# An Fv binder on the cysteine-rich repeat protein of Beijerinckiaceae bacterium RH AL1

The binder covers a compact patch of its target: a greasy helical stretch with a phenylalanine and alanines, an arginine beside it, and a more polar edge of serines and a lysine. The target is the cysteine rich repeat-containing protein from Beijerinckiaceae bacterium RH AL1, and the sequence used here may be one domain of it. The binder is an antibody Fv, a VH paired with a VL.

Everything below, structures and effects alike, is a structural model's prediction: plausible, but not tested in the laboratory.

Target sequence: MRVTTVILSLLLASPAFAQADPLAITAKEKAACGFDAARFCASTYPDEMKLVSCMEANRASLSKVCRPVLDAGLKRRGL

Starting design: VH: QVQLQESGPGLVQPSQSLSITCTVSGFSLTDYNLHWVRQSPGKGLEWLGVIVSGDITFYNAAFISRLSISKDNSKSQVFFKMNSLQTNDTAIYFCVRSKLDRMELEYWGQGTLVTVSA VL: DVLMTQTPLSLPVSLGDQASISCRSSQTFDTDPSNIFIEWYLQKPGQSPKLLIYKASNRFSGVPDRFSGSGSGTDFTLKISRVEAADLGVYYCFQRQEPPLTFGGGTKLEIK

This is the structural model for those sequences.
């Protein structure tokens, strides 16, 4: 069986297979907050829950582009 | 004792690539961030970028199109590569340590002079 | 980019004088000391920069207490209470609040 056929079948799978983890860190969050995460919270890698908690604890220090994105991300996670 | 030592080519021709190796001792690269900073007569001190845990890198936007930073933790080495050099890239290049979760530039290498000349 | 403007560019002194070096940022920093991400460095002739002050007012390990830093908002000051020959060189302020991380243009402390 060809690898292309298997890949195409997975891409045509139901929406449940394509559905992202609602608690996962989004591309928007990585783009806006990646440097802030690195400069305050690098030690939490690769634990995403510890990362979110660390970013919340450092909220006052975050860059202007990151802070509102973090706030929205915390709200989305019920935090 | 914390030490950082840059090793570079000295002389580079315009349009060529620059490669510099920073060799560190007295600490583990897994526990610290490594920055690159250069010093030139025209621009003074310029922060170029940093490599942090998970080999994640951040670059100064002015350099992002031509700069690559990588490391080998087992060799205690950080690698700097910059493409398409011009004469205004003539500078002393430093590797610099900061603590994980902090970005103050606490320990600097001695620097290596790179001259870009035809 | 956050512009860090240092004055004066050159500061001639006699040994034993008090010296004061100013750094002004194009962006307002916090008034809470724990959130002021400003450093001061000294580069002696022929040497790499050395960290003196972190977070605007905290002396780095081994830095004599004649060095002090202060400021908030946009205005930051480094003071040297009694200049010694070992203090001569170029002083740089540095911000790490907003990427890219940026340095001031430098202030040369030199003998009159």

Residues are numbered sequentially along each chain. In the starting model, VH W47, F58 and M103 and VL P99 and L101 gather around target F35, and VH V52 rests on A38. VH D101 reaches the stretch from F40 to S43, where its side chain hydrogen-bonds. VL R96 and Q97 hold target R39 through their backbones, while VL N35 and E98 work along the polar edge at A60, S61, S63 and K64. This is the best design so far as step 1 begins.

## 1. VL F37->W and VL E98->V

VL F37, in CDR-L1, packs against target F40 and S61. VL E98, in CDR-L3, packs on S63, and its side chain hydrogen-bonds to the backbone of K64. If both edits were made to the best design so far, binding to the target would probably be badly compromised. The model cannot place the edited complex with confidence, so there are no new contacts to read. Valine is uncharged and cannot replace glutamate's polar link at K64, which may be part of the problem, but the two edits are not separated. The starting design stays in place.

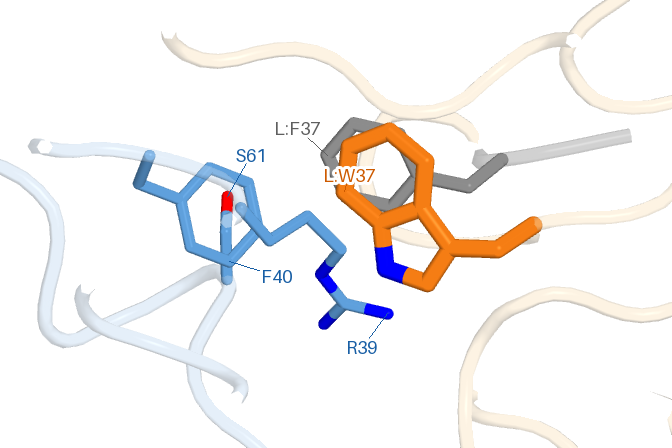
VL F37->W near target R39, F40 and S61, with the old side chain in gray, the new one in orange and the target's residues in blue. These views use one predicted model apiece and draw its polar contacts as dashes; a bond that most other predictions lack is treated as absent in the text.

## 2. VH V52->L and VH F58->Y

Both residues sit in CDR-H2. V52 packs on target A38, and F58 spreads over G34, F35 and A38. Compared with the best design so far, this pair is predicted to reduce affinity for the target strongly. L52 still rests on A38, and Y58 keeps all its packing while adding a side-chain hydrogen bond to the backbone of G34. The binder shifts on the target, however, and VH D101 loses its packing on C41 and A42 and its bond to the A42 backbone. The extra bulk of the new side chains may drive that shift. The starting design is kept.

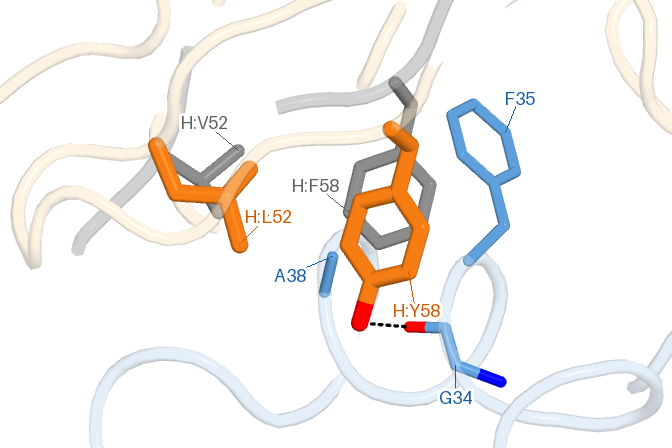
VH F58->Y and VH V52->L beside target G34, F35 and A38.

## 3. VH F58->G and VH D101->G

F58 covers target G34, F35 and A38. D101, in CDR-H3, packs along F40, C41, A42 and S43, and its side chain hydrogen-bonds to the backbones of A42 and S43 and to the S43 side chain. With both glycines installed in the best design so far, the binder is expected to prove inferior. G58 only grazes G34 and F35, and G101 makes slight contact with A38 and R39. The pose moves, and VH R102 loses its backbone bond with R39, as does VL N35 its bond to S61. Glycine has no side chain to fill either place, a likely reason for the loss, though the share of each edit is unknown. Neither is carried forward.

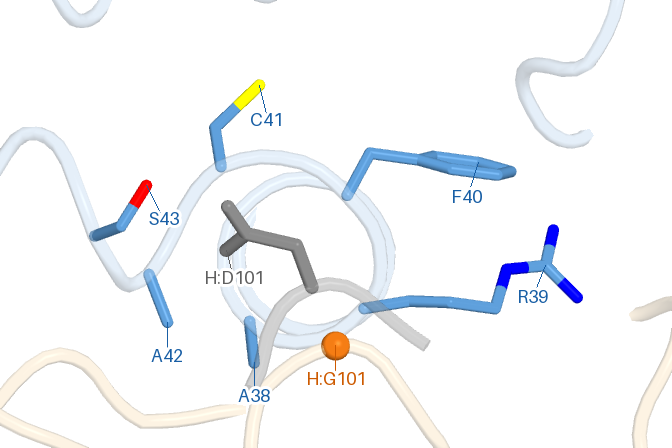
VH D101->G near target A38, R39, F40, C41, A42 and S43.

## 4. VL E98->W and VL P99->A

These neighbors lie in CDR-L3. E98 packs on target S63 and bonds through its side chain to the K64 backbone, while P99 packs on F35. If both were changed in the best design so far, binding would probably be compromised. W98 has only light contact with S63 and K64, and the hydrogen bond is gone. A99 stays on F35. Elsewhere, VL Q97 loses its bond to the S61 backbone and VH M103 its packing on F35. Tryptophan brings size but no negative charge to the lysine, which probably suits this edge poorly. The starting design remains the best so far.

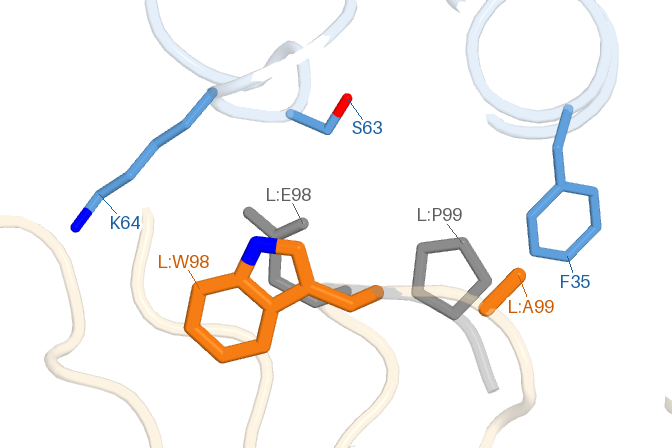
VL E98->W and VL P99->A near target F35, S63 and K64.

## 5. VL Q97->H and VL P99->Q

Q97 hydrogen-bonds through its backbone to target R39 and through its side chain to the backbone of S61. P99 packs on F35. Compared with the best design so far, this pair is predicted to enhance affinity for the target. H97 keeps the backbone bond to R39 but gives up the one to S61, and Q99 still packs on F35. VL D30, in CDR-L1, gains a backbone bond to R67. One bond lost and one gained do not clearly explain the improvement, nor do they show which edit matters. Both edits are carried forward.

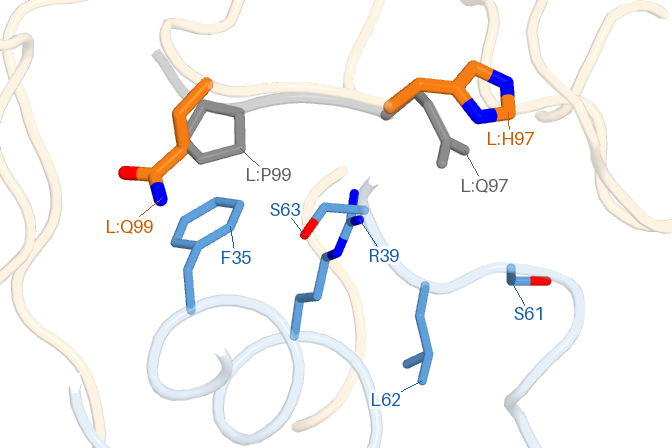
VL Q97->H and VL P99->Q near target F35, R39, S61, L62 and S63.

## 6. VH M103->R and VL R96->K

M103, in CDR-H3, packs on target F35, A38 and R39. R96, in CDR-L3, hydrogen-bonds to R39 through its backbone. With these edits installed in the best design so far, the binder is expected to prove far inferior. The model gives no trustworthy placement, so the new contacts stay unknown. A plausible cause is that R103 sets a positive charge beside the target's own arginine, where an uncharged side chain used to sit. VL K96 changes alongside it, so this remains a guess. The design from step 5 stays.

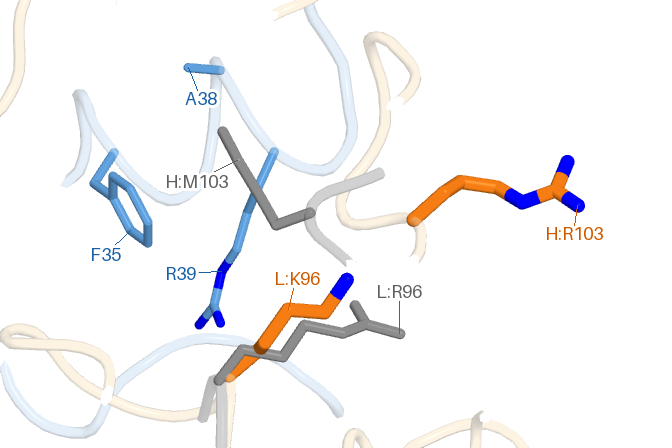
VH M103->R and VL R96->K laid onto the earlier design's pose, near target F35, A38 and R39.

## 7. VH L100->I and VH R102->D

Both belong to CDR-H3. L100 packs on target A42 and S43, and R102 shares a backbone-to-backbone hydrogen bond with R39. If the two edits were made to the best design so far, binding would probably be about untouched. I100 leaves its old partners for T4, while D102 keeps the bond with R39. VH S53 and I56 pick up T4 and L8, as VH W47 loses F35 and D101 loses C41. Because the bond at 102 runs through the backbone, a new side chain there may matter little. With no gain predicted, neither edit is kept.

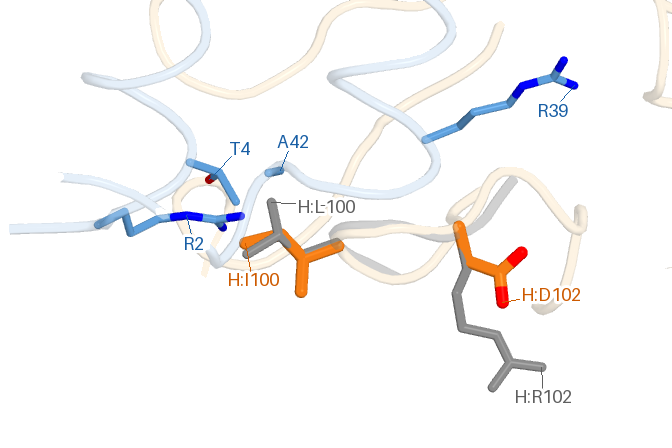
VH L100->I and VH R102->D near target R2, T4, R39 and A42, with the old binder laid onto the new pose.

## 8. VH F58->L and VL N35->P

F58 packs on target G34, F35 and A38. In the best design so far, VL N35 has only light contact with S61. Compared with that design, this pair is predicted to preserve affinity for the target. L58 holds F35 and A38 but lets go of G34, and P35 touches S61 as lightly as before. VH V52 and S53 now pack on A42, while W47 and M103 lose F35 and VL D30 loses its bond to R67. Leucine is still greasy, which probably suffices against F35 and A38. The design from step 5 is retained.

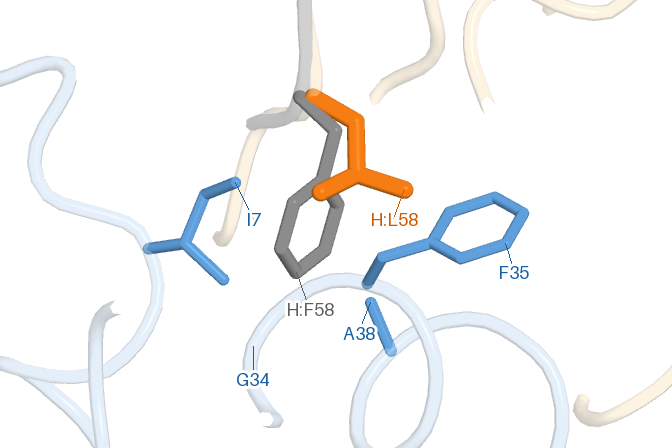
VH F58->L near target I7, G34, F35 and A38, with the old binder laid onto the new pose.

## 9. VL F37->Y and VL H97->S

F37 packs on target F40 and S61, and H97 hydrogen-bonds to R39 through its backbone. With both edits installed, the binder is expected to prove equivalent to the best design so far. Y37 keeps the packing and adds a hydrogen bond to S61, and S97 keeps the backbone bond. In exchange, VL D30 loses its bond to R67, and VL Q27 swaps a hydrogen bond to K64 for packing. Tyrosine is aromatic like phenylalanine, which likely explains why the packing survives. The best design so far does not change.

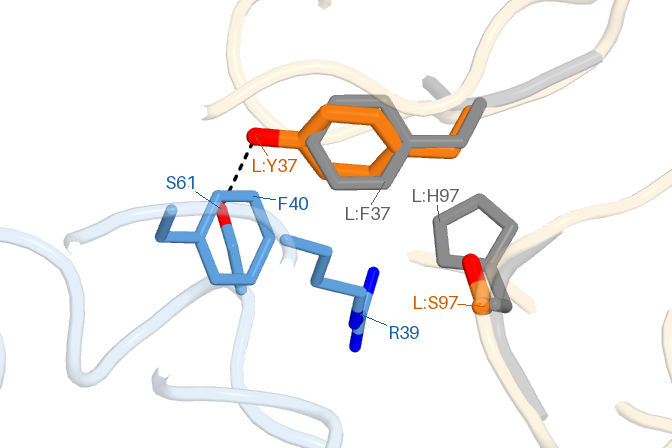
VL F37->Y and VL H97->S near target R39, F40 and S61.

## 10. VH F58->Y and VL E98->Q

F58 again covers target G34, F35 and A38. E98 packs on S63 and K64, with its side chain bonded to the K64 backbone. If these edits were made to the best design so far, binding would probably be compromised. Y58 gains V3, V6 and a side-chain bond to the G34 backbone, yet Q98 has no lasting contact with the target. VH W47 and M103 also come away from F35. Glutamine is close to glutamate in size but neutral, so the missing charge beside K64 may weigh more than the added contacts at 58. Both edits are dropped.

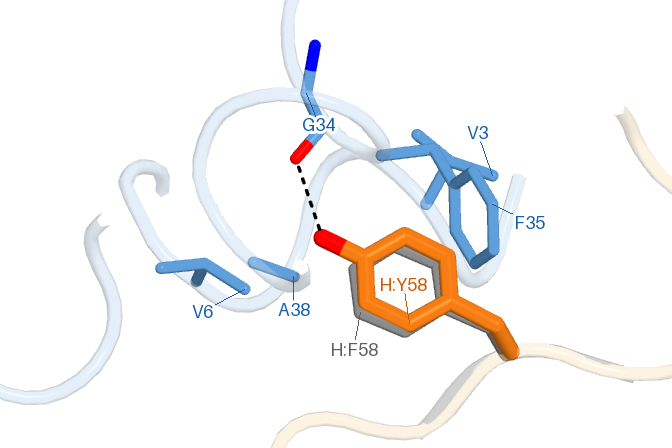
VH F58->Y near target V3, V6, G34, F35 and A38, with the old binder laid onto the new pose.

## 11. VH V52->F and VL T31->I

V52 packs on target A38, and T31, in CDR-L1, lightly meets A60 and S61. Compared with the best design so far, this pair is predicted to reduce affinity for the target. F52 reaches F35, A38 and R39, and I31 packs on A60, so both new residues gain contact. But the pose shifts: VH W47 loses F35, and D101 loses its packing on C41 and its bond to the S43 backbone. Phenylalanine is much larger than valine and may crowd this spot. The design from step 5 continues.

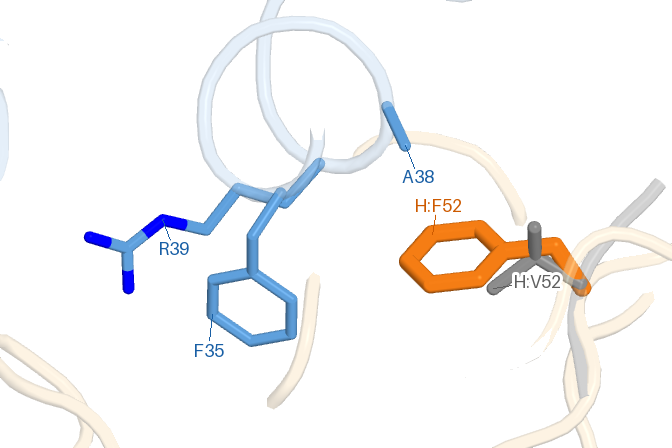
VH V52->F near target F35, A38 and R39, with the old binder laid onto the new pose.

## 12. VH D101->N and VL L101->P

VH D101 packs on target F40 through S43 and hydrogen-bonds to the backbones of A42 and S43 and to the S43 side chain. VL L101, in CDR-L3, packs on F35. With these edits installed in the best design so far, the binder is expected to prove far inferior. N101 keeps every one of those hydrogen bonds but packs only on F40, and P101 remains on F35. Such modest changes do not account for so large a predicted loss, and the edits are not separated. Neither is kept.

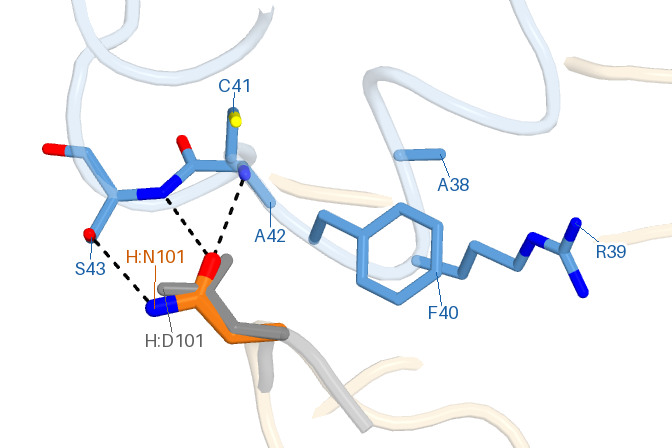
VH D101->N near target A38, R39, F40, C41, A42 and S43.

## 13. VH S53->H and VL R96->T

S53, in CDR-H2, has no lasting contact with the target, and VL R96 hydrogen-bonds to R39 through its backbone. If both edits were made to the best design so far, binding would probably be improved. H53 packs on A42 and Y45. T96 keeps the backbone bond and adds a side-chain bond to R39. VL N35 and F37 gain packing on S61 and R39, while VH W47 loses F35 and D101 loses F40 and C41. Replacing an arginine that faces R39 with a small polar residue removes a like charge, which may help, though H53 could contribute as much. Both edits are carried forward.

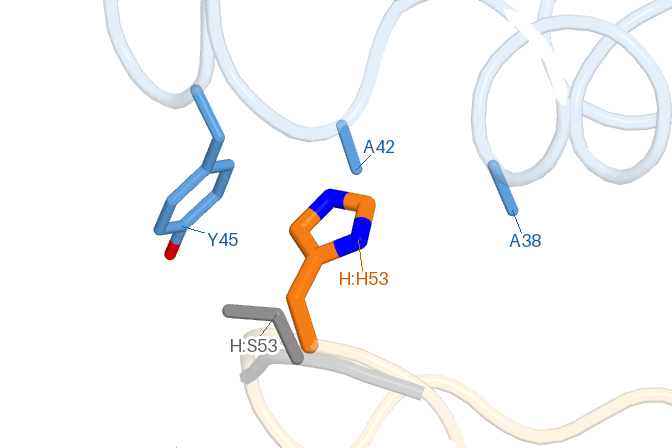
VH S53->H near target A38, A42 and Y45.

## 14. VL D30->P and VL T96->E

D30 hydrogen-bonds to target R67 through its backbone, and T96 bonds to R39 through both backbone and side chain. Compared with the best design so far, this pair is predicted to reduce affinity for the target. P30 only brushes A60, and E96 keeps just the backbone bond. VH W47 and D101 recover some contacts, but VL T28 and T31 lose their bonds to K64 and S61. Proline is stiff and may disturb CDR-L1, though E96 changes at the same time. The design from step 13 stays.

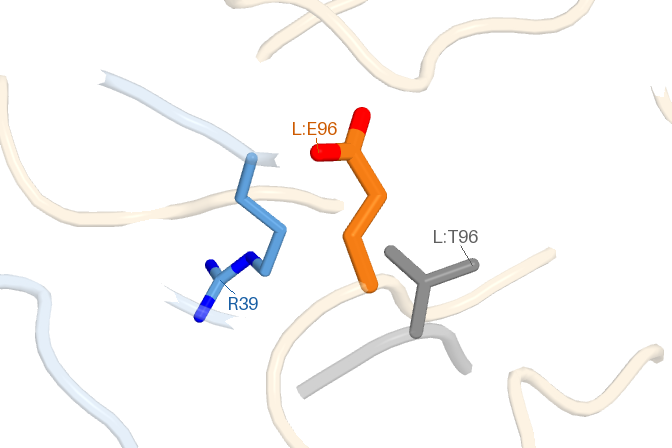
VL T96->E near target R39.

## 15. VH D31->S and VH G54->D

D31, in CDR-H1, and G54, in CDR-H2, both lack lasting contact with the target. With these edits installed, the binder is expected to prove equivalent to the best design so far. S31 still finds no partner, D54 packs on Y45, and VH L100 gains packing on A42. Since neither original residue holds the target, there is probably little to lose here, and the new touch on Y45 adds no predicted benefit. Neither edit is kept.

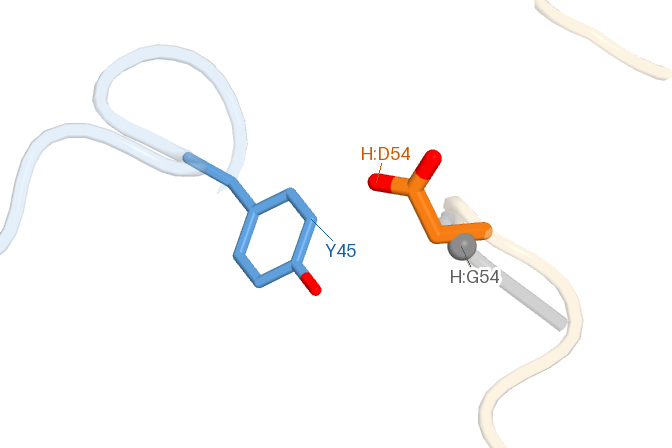
VH G54->D near target Y45.

## The resulting design

The best design overall is the one from step 13. It carries VL Q97->H, VL P99->Q, VH S53->H and VL R96->T, and is predicted to bind far better than the start, with moderate confidence in its modelled interface.

Final design: VH: QVQLQESGPGLVQPSQSLSITCTVSGFSLTDYNLHWVRQSPGKGLEWLGVIVHGDITFYNAAFISRLSISKDNSKSQVFFKMNSLQTNDTAIYFCVRSKLDRMELEYWGQGTLVTVSA VL: DVLMTQTPLSLPVSLGDQASISCRSSQTFDTDPSNIFIEWYLQKPGQSPKLLIYKASNRFSGVPDRFSGSGSGTDFTLKISRVEAADLGVYYCFQTHEQPLTFGGGTKLEIK

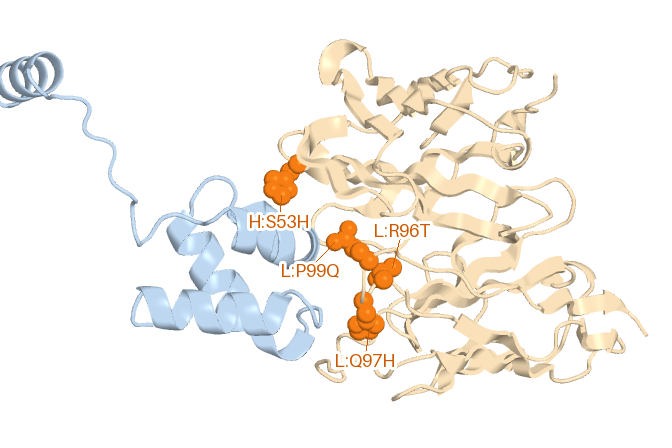
The whole final complex, with the target in pale blue, the binder in pale orange and the side chains that differ from the start as orange spheres.

## What this target wants from a binder

The predictions favor a greasy VH surface over target G34, F35 and A38. At VH 58, phenylalanine or leucine serves, while glycine and tyrosine appear only in weaker pairs. VH 52 seems best left as valine, since both larger replacements come with a shifted pose and a loss. VH M103 suits the same area, and a positive charge there is a poor bet next to R39.

VH D101 is worth keeping for its bonds around A42 and S43; both replacements fall in losing pairs, though neither was tried alone. VL E98 is similar: valine, tryptophan and glutamine all accompany losses, which fits a need for a negative, hydrogen-bonding side chain at K64. VL 37 should stay aromatic, with phenylalanine or tyrosine rather than the bulkier tryptophan.

Near R39, a small polar residue at VL 96 looks favorable, and the backbone bond there persists with threonine or glutamate. VL 97 tolerates histidine or serine, and glutamine is acceptable at VL 99. Histidine at VH 53 offers a useful reach to A42 and Y45. Most edits came in pairs, so these preferences are leads to test one at a time.